# An antibody against a Corallococcus YCII-related protein, mutation by mutation

The target was a YCII-related domain-containing protein from Corallococcus, possibly just one domain of it. Its binding site spanned helices, loops and strands, mixing aromatic side chains with charged ones.

Target sequence: MSTDGTYLAVFLSNKMSPRWRAWYAMSDDERRAKDEEGFSALRAWDEKHRDVIVYEGGPLGKTKRTSPDGVADVVNELTVFVVVRAPSHEAAAKLFENHPHFTIFPCDAVDVMPLLSGLPKA

The starting antibody Fv, with heavy and light variable domains: VH: EVQLVESGGGLVQPGGSLRLSCAASGFKLSEYEIHWVRQAPGKGLEWVASIVAEARLISYADSVKGRFTISADTSKNTAYLQMNSLRAEDTAVYYCARADITFLLLPNQPYELLYWGQGTLVTVSS VL: DIQMTQSPSSLSASVGDRVTITCRASQSDILDVAWYQQKPGKAPKLLIYSNDFLRSGVPSRFSGSRSGTDFTLTISSLQPEDFATYYCQQDSDTITFGQGTKVEIK

Folding the sequences together gives this model.
């Protein structure tokens, strides 16, 4: 019997994507209605899956990138994260099918990756 | 209907203080990025500060850092800008504005400012 | 920090003219730009999201485009109500506005 693992889920959005283009084409009233529906659905999703949410996560703010060239301000597609427990990688990914970020809001994708063991002890 | 209404502007001497208010209606202020943007007479727009109250994220322009404090009272659905050590160059109309999108969707980018208040005039003069 | 250099700073044009306003970003990694219209004594009004997405209710004579670090607002046939000052705004890490372009109707 495999033990439940933990997985990092990171939502991804590209403002130039077709889903974001459709969002910006809506009227202000249509977007307001979507916001209201979406917030309600996000809260319901979180409540429904409370037992498997290991770390609530949340919005990811502005990005600083450290590289051999120093520290720079950059923009990337990483928007929101959560850490979940599931019996398999496939099961973890399936938790996010029909997520309100996709069905109501224009999020482009979610990447789900297992949290692997750390470095061996010294 | 989304509305933002600024208040608290007026005439103040250099070195003085004022507190501006931005009363929001038609949405939960805590769920959106709220900005202060100012415009000196005959000049362009200058971003001043922002707050996401629910996430406790606050940012300031370098020109006001250490002198201005942005805050929010979510029970009153109101944001504030406390302006201390005022200088003549702080003379401007101060606008409150809301981002086009909740921070839950694209929190890693400053977004377009969709709703604006009418502005409140701050005059710093001897 | 990212600077948005807007040109021209002002222009005069006749009703029916094609008007072009340009913003240049100081960095090539800017993803998009918004455009605002401001009439005297009023708050700015958002016209265009993300380079070229027209806000609902904005007349189709307004359009936006990008070429490299140059971002352009075009009014295809200037109308009397288009007398205003126009600002570009970048929305990457921080909010930076161009210095504005005042459009005067002859």
């Amino acid at each position: 019997m495999s033990t439940d693992g933990t997985y990092l889920a990171v939502f991804l959005s590209n403002k130039m994507s077709p889903r974001w283009r459709a969002w910006y084409a809506m009227s202000d009233d249509e977007r307001r209605a979507k916001d209201e529906e979406g917030f309600s659905a996000l809260r319901a999703w979180d409540e429904k899956h409370r037992d498997v949410i290991v770390y609530e996560g949340g919005p990811l703010g502005k990005t600083k990138r450290t590289s051999p060239d120093g520290v720079a301000d950059v923009v990337n597609e990483l928007t929101v994260f959560v850490v979940v427990r599931a019996p398999s990688h496939e099961a973890a990914a399936k938790l996010f099918e029909n997520h309100p970020h996709f069905t109501i809001f224009p999020c482009d994708a979610v990447d789900v990756m297992p949290l692997l063991s750390g470095l061996p002890k010294a | 209907e989304v509305q933002l209404v600024e208040s608290g502007g007026g005439l103040v001497q250099p070195g003085g203080s004022l507190r501006l208010s931005c009363a929001a209606s038609g949405f939960k202020l805590s769920e959106y990025e709220i900005h202060w943007v100012r415009q000196a007479p005959g000049k362009g727009l200058e971003w001043v500060a922002s707050i996401v109250a629910e996430a406790r994220l606050i940012s300031y322009a370098d020109s006001v850092k250490g002198r201005f404090t942005i805050s929010a009272d979510t029970s009153k659905n109101t944001a504030y800008l406390q302006m201390n050590s005022l200088r003549a160059e702080d003379t401007a109309v101060y606008y409150c504005a809301r981002a086009d999108i909740t921070f839950l969707l694209l929190p890693n980018q400053p977004y377009e400012l969709l709703y604006w208040g009418q502005g409140t005039l701050v005059t710093v003069s001897s | 920090d990212i600077q948005m250099t807007q040109s021209p700073s002002s222009l005069s044009a006749s009703v029916g003219d094609r008007v072009t306003i340009t913003c240049r970003a100081s960095q090539s990694d800017i993803l998009d730009v918004a455009w605002y219209q401001q009439k005297p004594g009023k708050a700015p009004k958002l016209l265009i999201y993300s380079n070229d997405f027209l806000r609902s209710g904005v007349p189709s004579r307004f359009s936006g485009s990008r070429s490299g670090t140059d971002f352009t607002l075009t009014i295809s046939s200037l109308q009397p109500e288009d007398f205003a000052t126009y600002y570009c705004q970048q929305d990457s890490d921080t909010i930076t506005f161009g210095q504005g372009t005042k459009v005067e109707i002859k």

Residues are numbered sequentially along each chain, not by an antibody scheme. Every structure and binding outcome here was computed, and none was measured. Each mutant was built on the running best and compared with it.

## The light chain loops and a CDR-H3 phenylalanine

With light S50→D/N51→L, predicted association with the target seemed to hold. Light S50 had only grazed target K15, whereas the aspartate packed against it and formed salt bridges with target K15 and R21. Light position 51 made no steady contact either way. The new bridges may only have repaid the cost of taking charges out of water, and the pair was not kept.

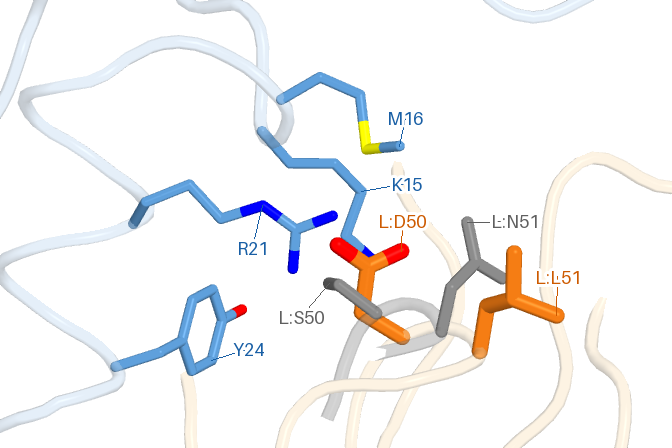
Light S50→D/N51→L, with old side chains in gray, new ones in orange, and target K15, M16, R21 and Y24 in blue. Each close-up shows one of several predicted models, with close polar atoms joined by dashes; the description keeps to bonds found in a majority of the models.

For light T94→P, the computed effect on binding was neutral. Neither residue at this CDR-L3 position touched the target steadily. Elsewhere, light L31 lost its packing on target V75 at no evident cost. The starting design remained the running best.

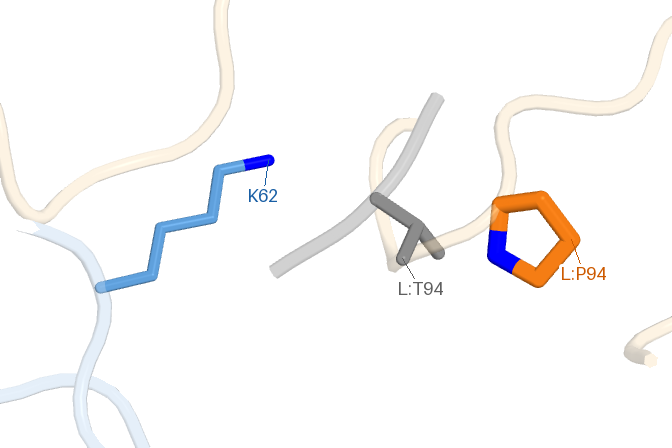
Light T94→P, shown with target K62.

After light L31→Q, predicted affinity stayed about level. The CDR-L1 leucine had rested on target V75, and the polar glutamine found no lasting partner. The salt bridge from light D32 to target K15 and the packing of light F53 on target Y24 also went, while the backbone of heavy P110 gained a hydrogen bond to target K15. The leucine appeared dispensable, but the mutation was not adopted.

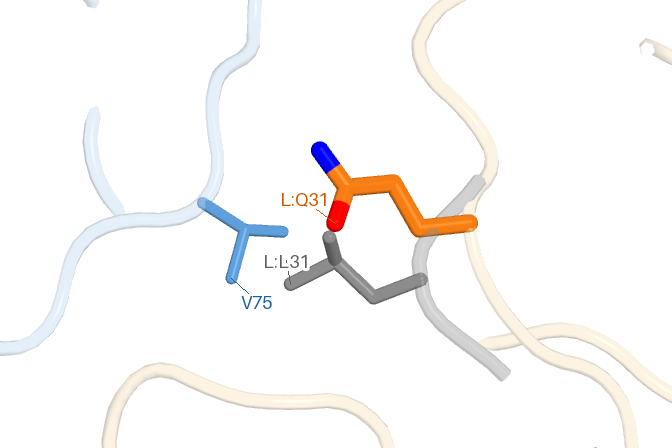
Light L31→Q, shown with target V75.

Heavy F103→L/light D93→G probably made no difference to modelled binding. In CDR-H3, the phenylalanine had packed on target P59, which the leucine merely brushed. The glycine removed a negative charge near target D73 and lightly touched target K62. CDR-H3 also picked up contacts with target S13, K15 and N76. Gains and losses may have cancelled, and neither mutation was retained.

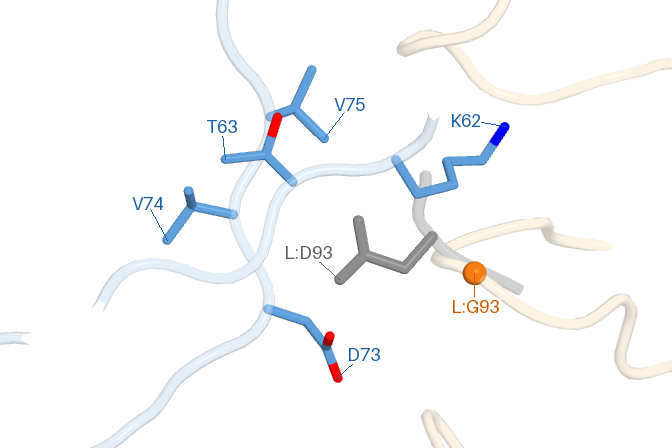
Light D93→G, shown with target K62, D73, V74 and V75.

With light D91→S/D93→G, computed association again seemed unchanged. Light D91 had lacked a steady contact, and light D93 had sat near the like charge of target D73. Both replacements made backbone hydrogen bonds to target K62, and CDR-H3 added contacts with target K15, N76 and T79. The contacts did not explain why this brought no benefit. The starting design stayed in place.

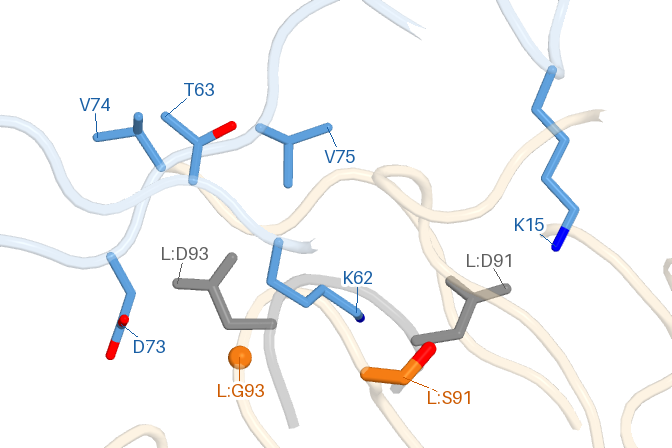
Light D91→S/D93→G, shown with target K15, K62 and D73.

## The middle of CDR-H3, with CDR-L2 and CDR-H1

For heavy L106→V, the predicted effect on binding was favorable. The leucine had packed on target W20, and the valine kept that contact while adding target K15 and T79. Nearby, heavy Q109 hydrogen bonded to the backbone of target S13, and the backbone of heavy P110 to target K15. A shorter side chain plausibly let the loop settle closer. This mutant became the running best.

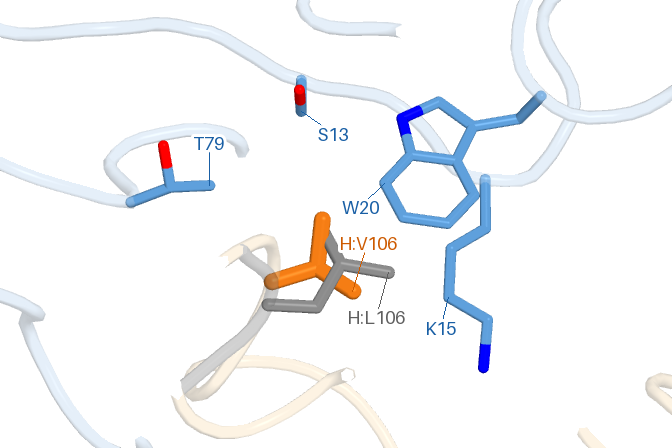
Heavy L106→V, shown with target S13, K15, W20 and T79.

After heavy V106→A/light F53→D, predicted affinity increased. The alanine packed only on target W20, and heavy D100 and Q109 lost some contacts. In CDR-L2, the aspartate preserved the phenylalanine's packing on target R21 and Y24 and added a salt bridge with that arginine. Charge pairing was a plausible explanation, though the two mutations were not separated. Both were carried forward.

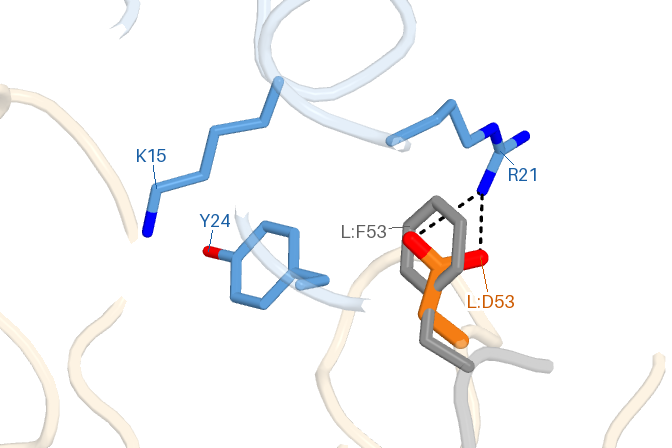
Light F53→D, shown with target K15, R21 and Y24.

Heavy P107→L probably impaired binding, according to the prediction. The proline had packed on target P59 and L60, while the leucine only skimmed target L60, G61 and K62. Proline's compact ring restricts the backbone, which may have shaped CDR-H3 to fit this target loop. The proline stayed.

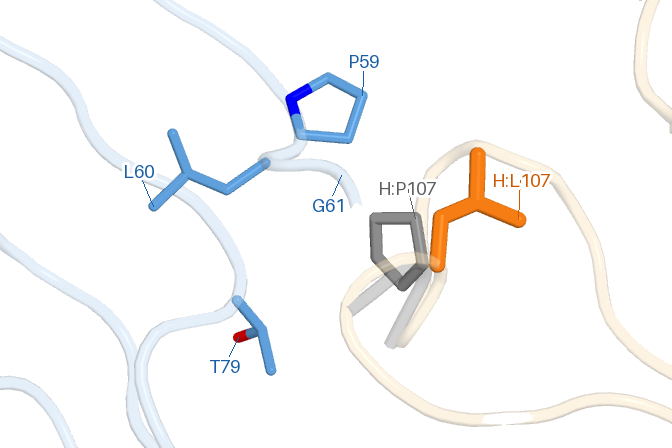
Heavy P107→L, shown with target P59, L60, G61 and T79.

With heavy L105→T/P107→I, modelled association seemed to deteriorate sharply. Heavy L105 had nestled against target W20, W23 and F105, and heavy P107 against target P59 and L60. The mutant could not be placed reliably on the target, so its contacts were unknown. Putting a polar threonine among aromatic rings may have compounded the loss of the proline. The pair was discarded.

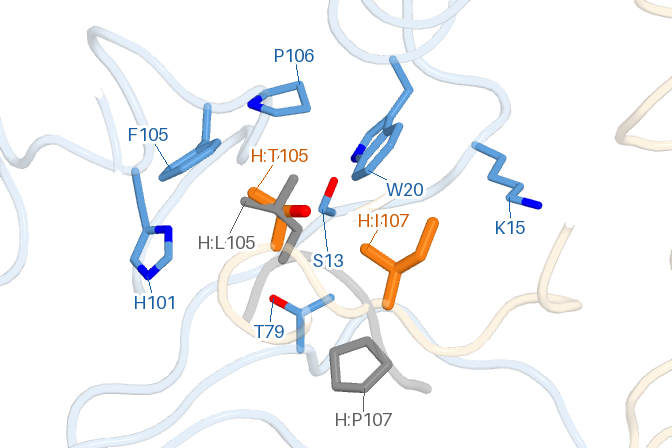
Heavy L105→T/P107→I, shown with target W20, T79, H101 and F105.

For heavy K28→G/L105→I, the computed effect on binding was favorable. The CDR-H1 lysine had sat near the positive charge of target R43, while the glycine made no steady contact. The isoleucine remained on target W20 and F105 and traded target W23 for H101. Heavy E31 lost its salt bridge with target R43. Less repulsion, a better hydrophobic fit, or both could have been responsible. This became the running best.

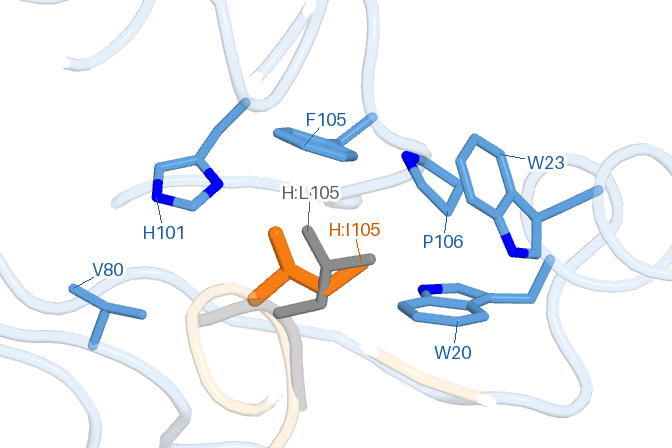
Heavy L105→I, shown with target W20, W23, H101 and F105.

## CDR-L2 and the return leg of CDR-H3

After light D52→E, expected affinity stayed put. Both acids formed a salt bridge with target R21. The longer glutamate also packed on that arginine, as did neighboring light D53. Either length seemed to serve, and the aspartate remained.

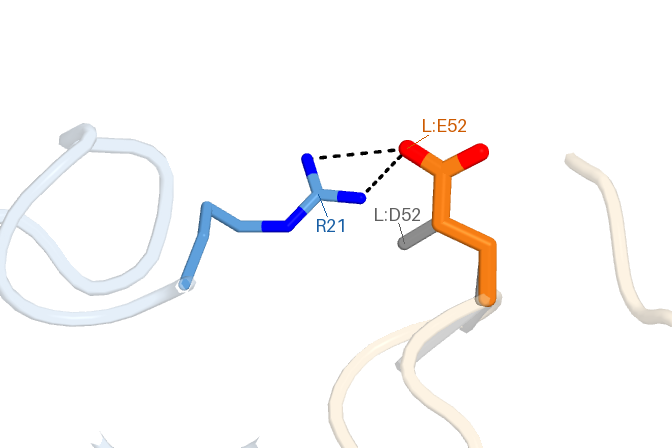
Light D52→E, shown with target R21.

Heavy Q109→K/light D53→F probably weakened modelled binding. The lysine still packed on target K15, itself positive, but lacked the glutamine's hydrogen bond to the backbone of target N76. Restoring the phenylalanine removed a salt bridge with target R21. Among other shifts, heavy N108 lost its backbone hydrogen bond with target L60. Either mutation could have been at fault, and neither was kept.

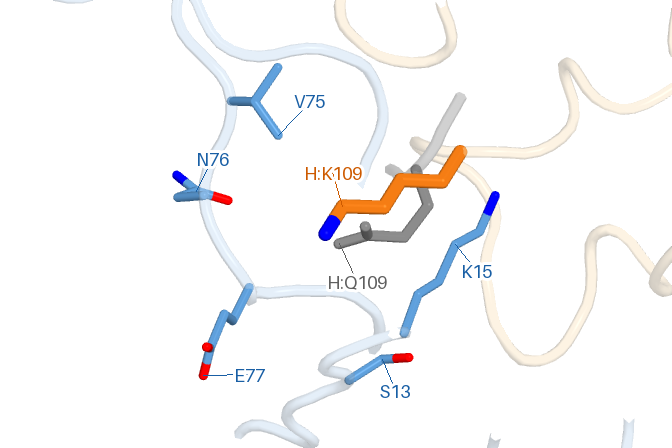
Heavy Q109→K, shown with target S13, K15, V75 and N76.

With light R55→S, predicted association seemed to fall steeply. The arginine had formed a salt bridge with target D28, whereas the short, neutral serine made no steady contact. Light Y49 also lost its hydrogen bond to target R31, and light S56 its packing on target S27. New contacts from heavy D100 and I101 did not compensate, suggesting that the arginine anchored this edge of the interface. It was retained.

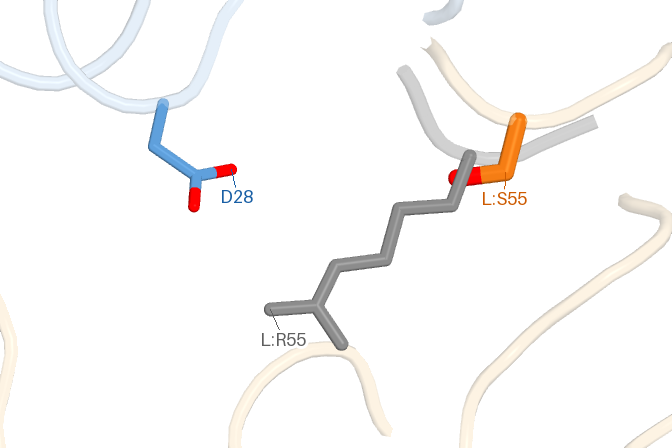
Light R55→S, shown with target D28.

## CDR-H1 and CDR-L3

For heavy E31→Y/light S92→L, the predicted effect on binding was favorable. Like the glutamate, the tyrosine packed on target F39, and it added a hydrogen bond to target R43. The serine had hardly reached target K62 and D73, but the leucine packed on target D73 and V74. The backbone of light D93 also gained a hydrogen bond to target K62. Either larger side chain may have improved the fit, and both were kept.

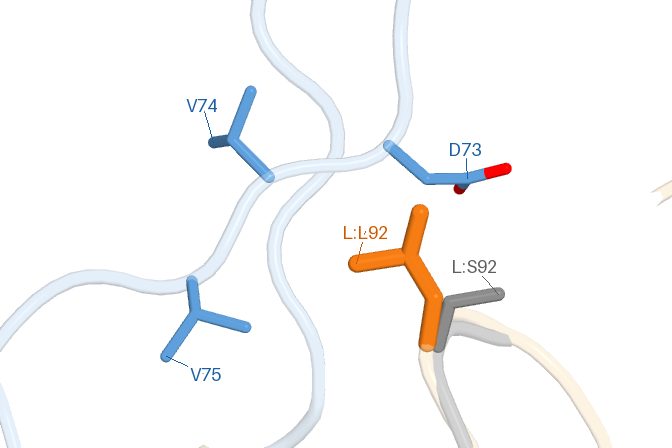
Light S92→L, shown with target D73, V74 and V75.

## The whole interface

That mutant was the overall best, predicted to bind far better than the start. It carried heavy K28→G/E31→Y/L105→I/L106→A and light F53→D/S92→L.

Final sequence: VH: EVQLVESGGGLVQPGGSLRLSCAASGFGLSYYEIHWVRQAPGKGLEWVASIVAEARLISYADSVKGRFTISADTSKNTAYLQMNSLRAEDTAVYYCARADITFLIAPNQPYELLYWGQGTLVTVSS VL: DIQMTQSPSSLSASVGDRVTITCRASQSDILDVAWYQQKPGKAPKLLIYSNDDLRSGVPSRFSGSRSGTDFTLTISSLQPEDFATYYCQQDLDTITFGQGTKVEIK

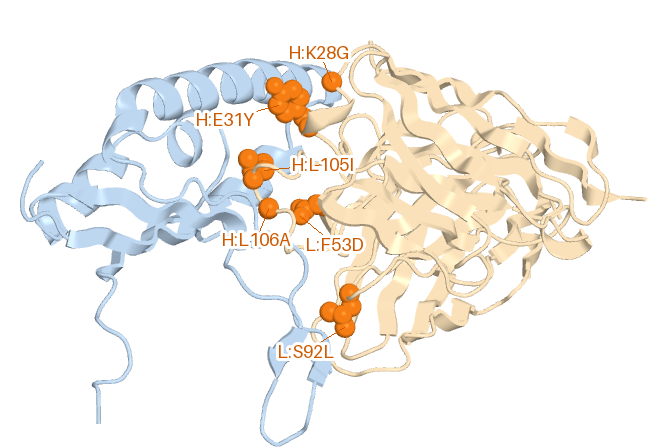
The final complex, with the target in pale blue, the binder in pale orange, and side chains that differ from the start as orange spheres.

The predictions favored a hydrophobic CDR-H3 core: an aliphatic residue at heavy 105 against target W20 and F105, a small one at heavy 106, and proline at heavy 107 against target P59 and L60. Beside these, the amides of heavy N108 and Q109 hydrogen bonded to the target's backbone.

Around that core, they favored complementary charges, with arginine at light 55 for target D28 and acids at light 52 and 53 for target R21. Tyrosine at heavy 31 and leucine at light 92 were favored as a pair, and glycine at heavy 28 alongside isoleucine at heavy 105.

They argued against losing light R55 or heavy P107, and against combining heavy K109 with light F53. Extra polar contacts from light 50, 91 and 93 brought no predicted gain in the combinations tried.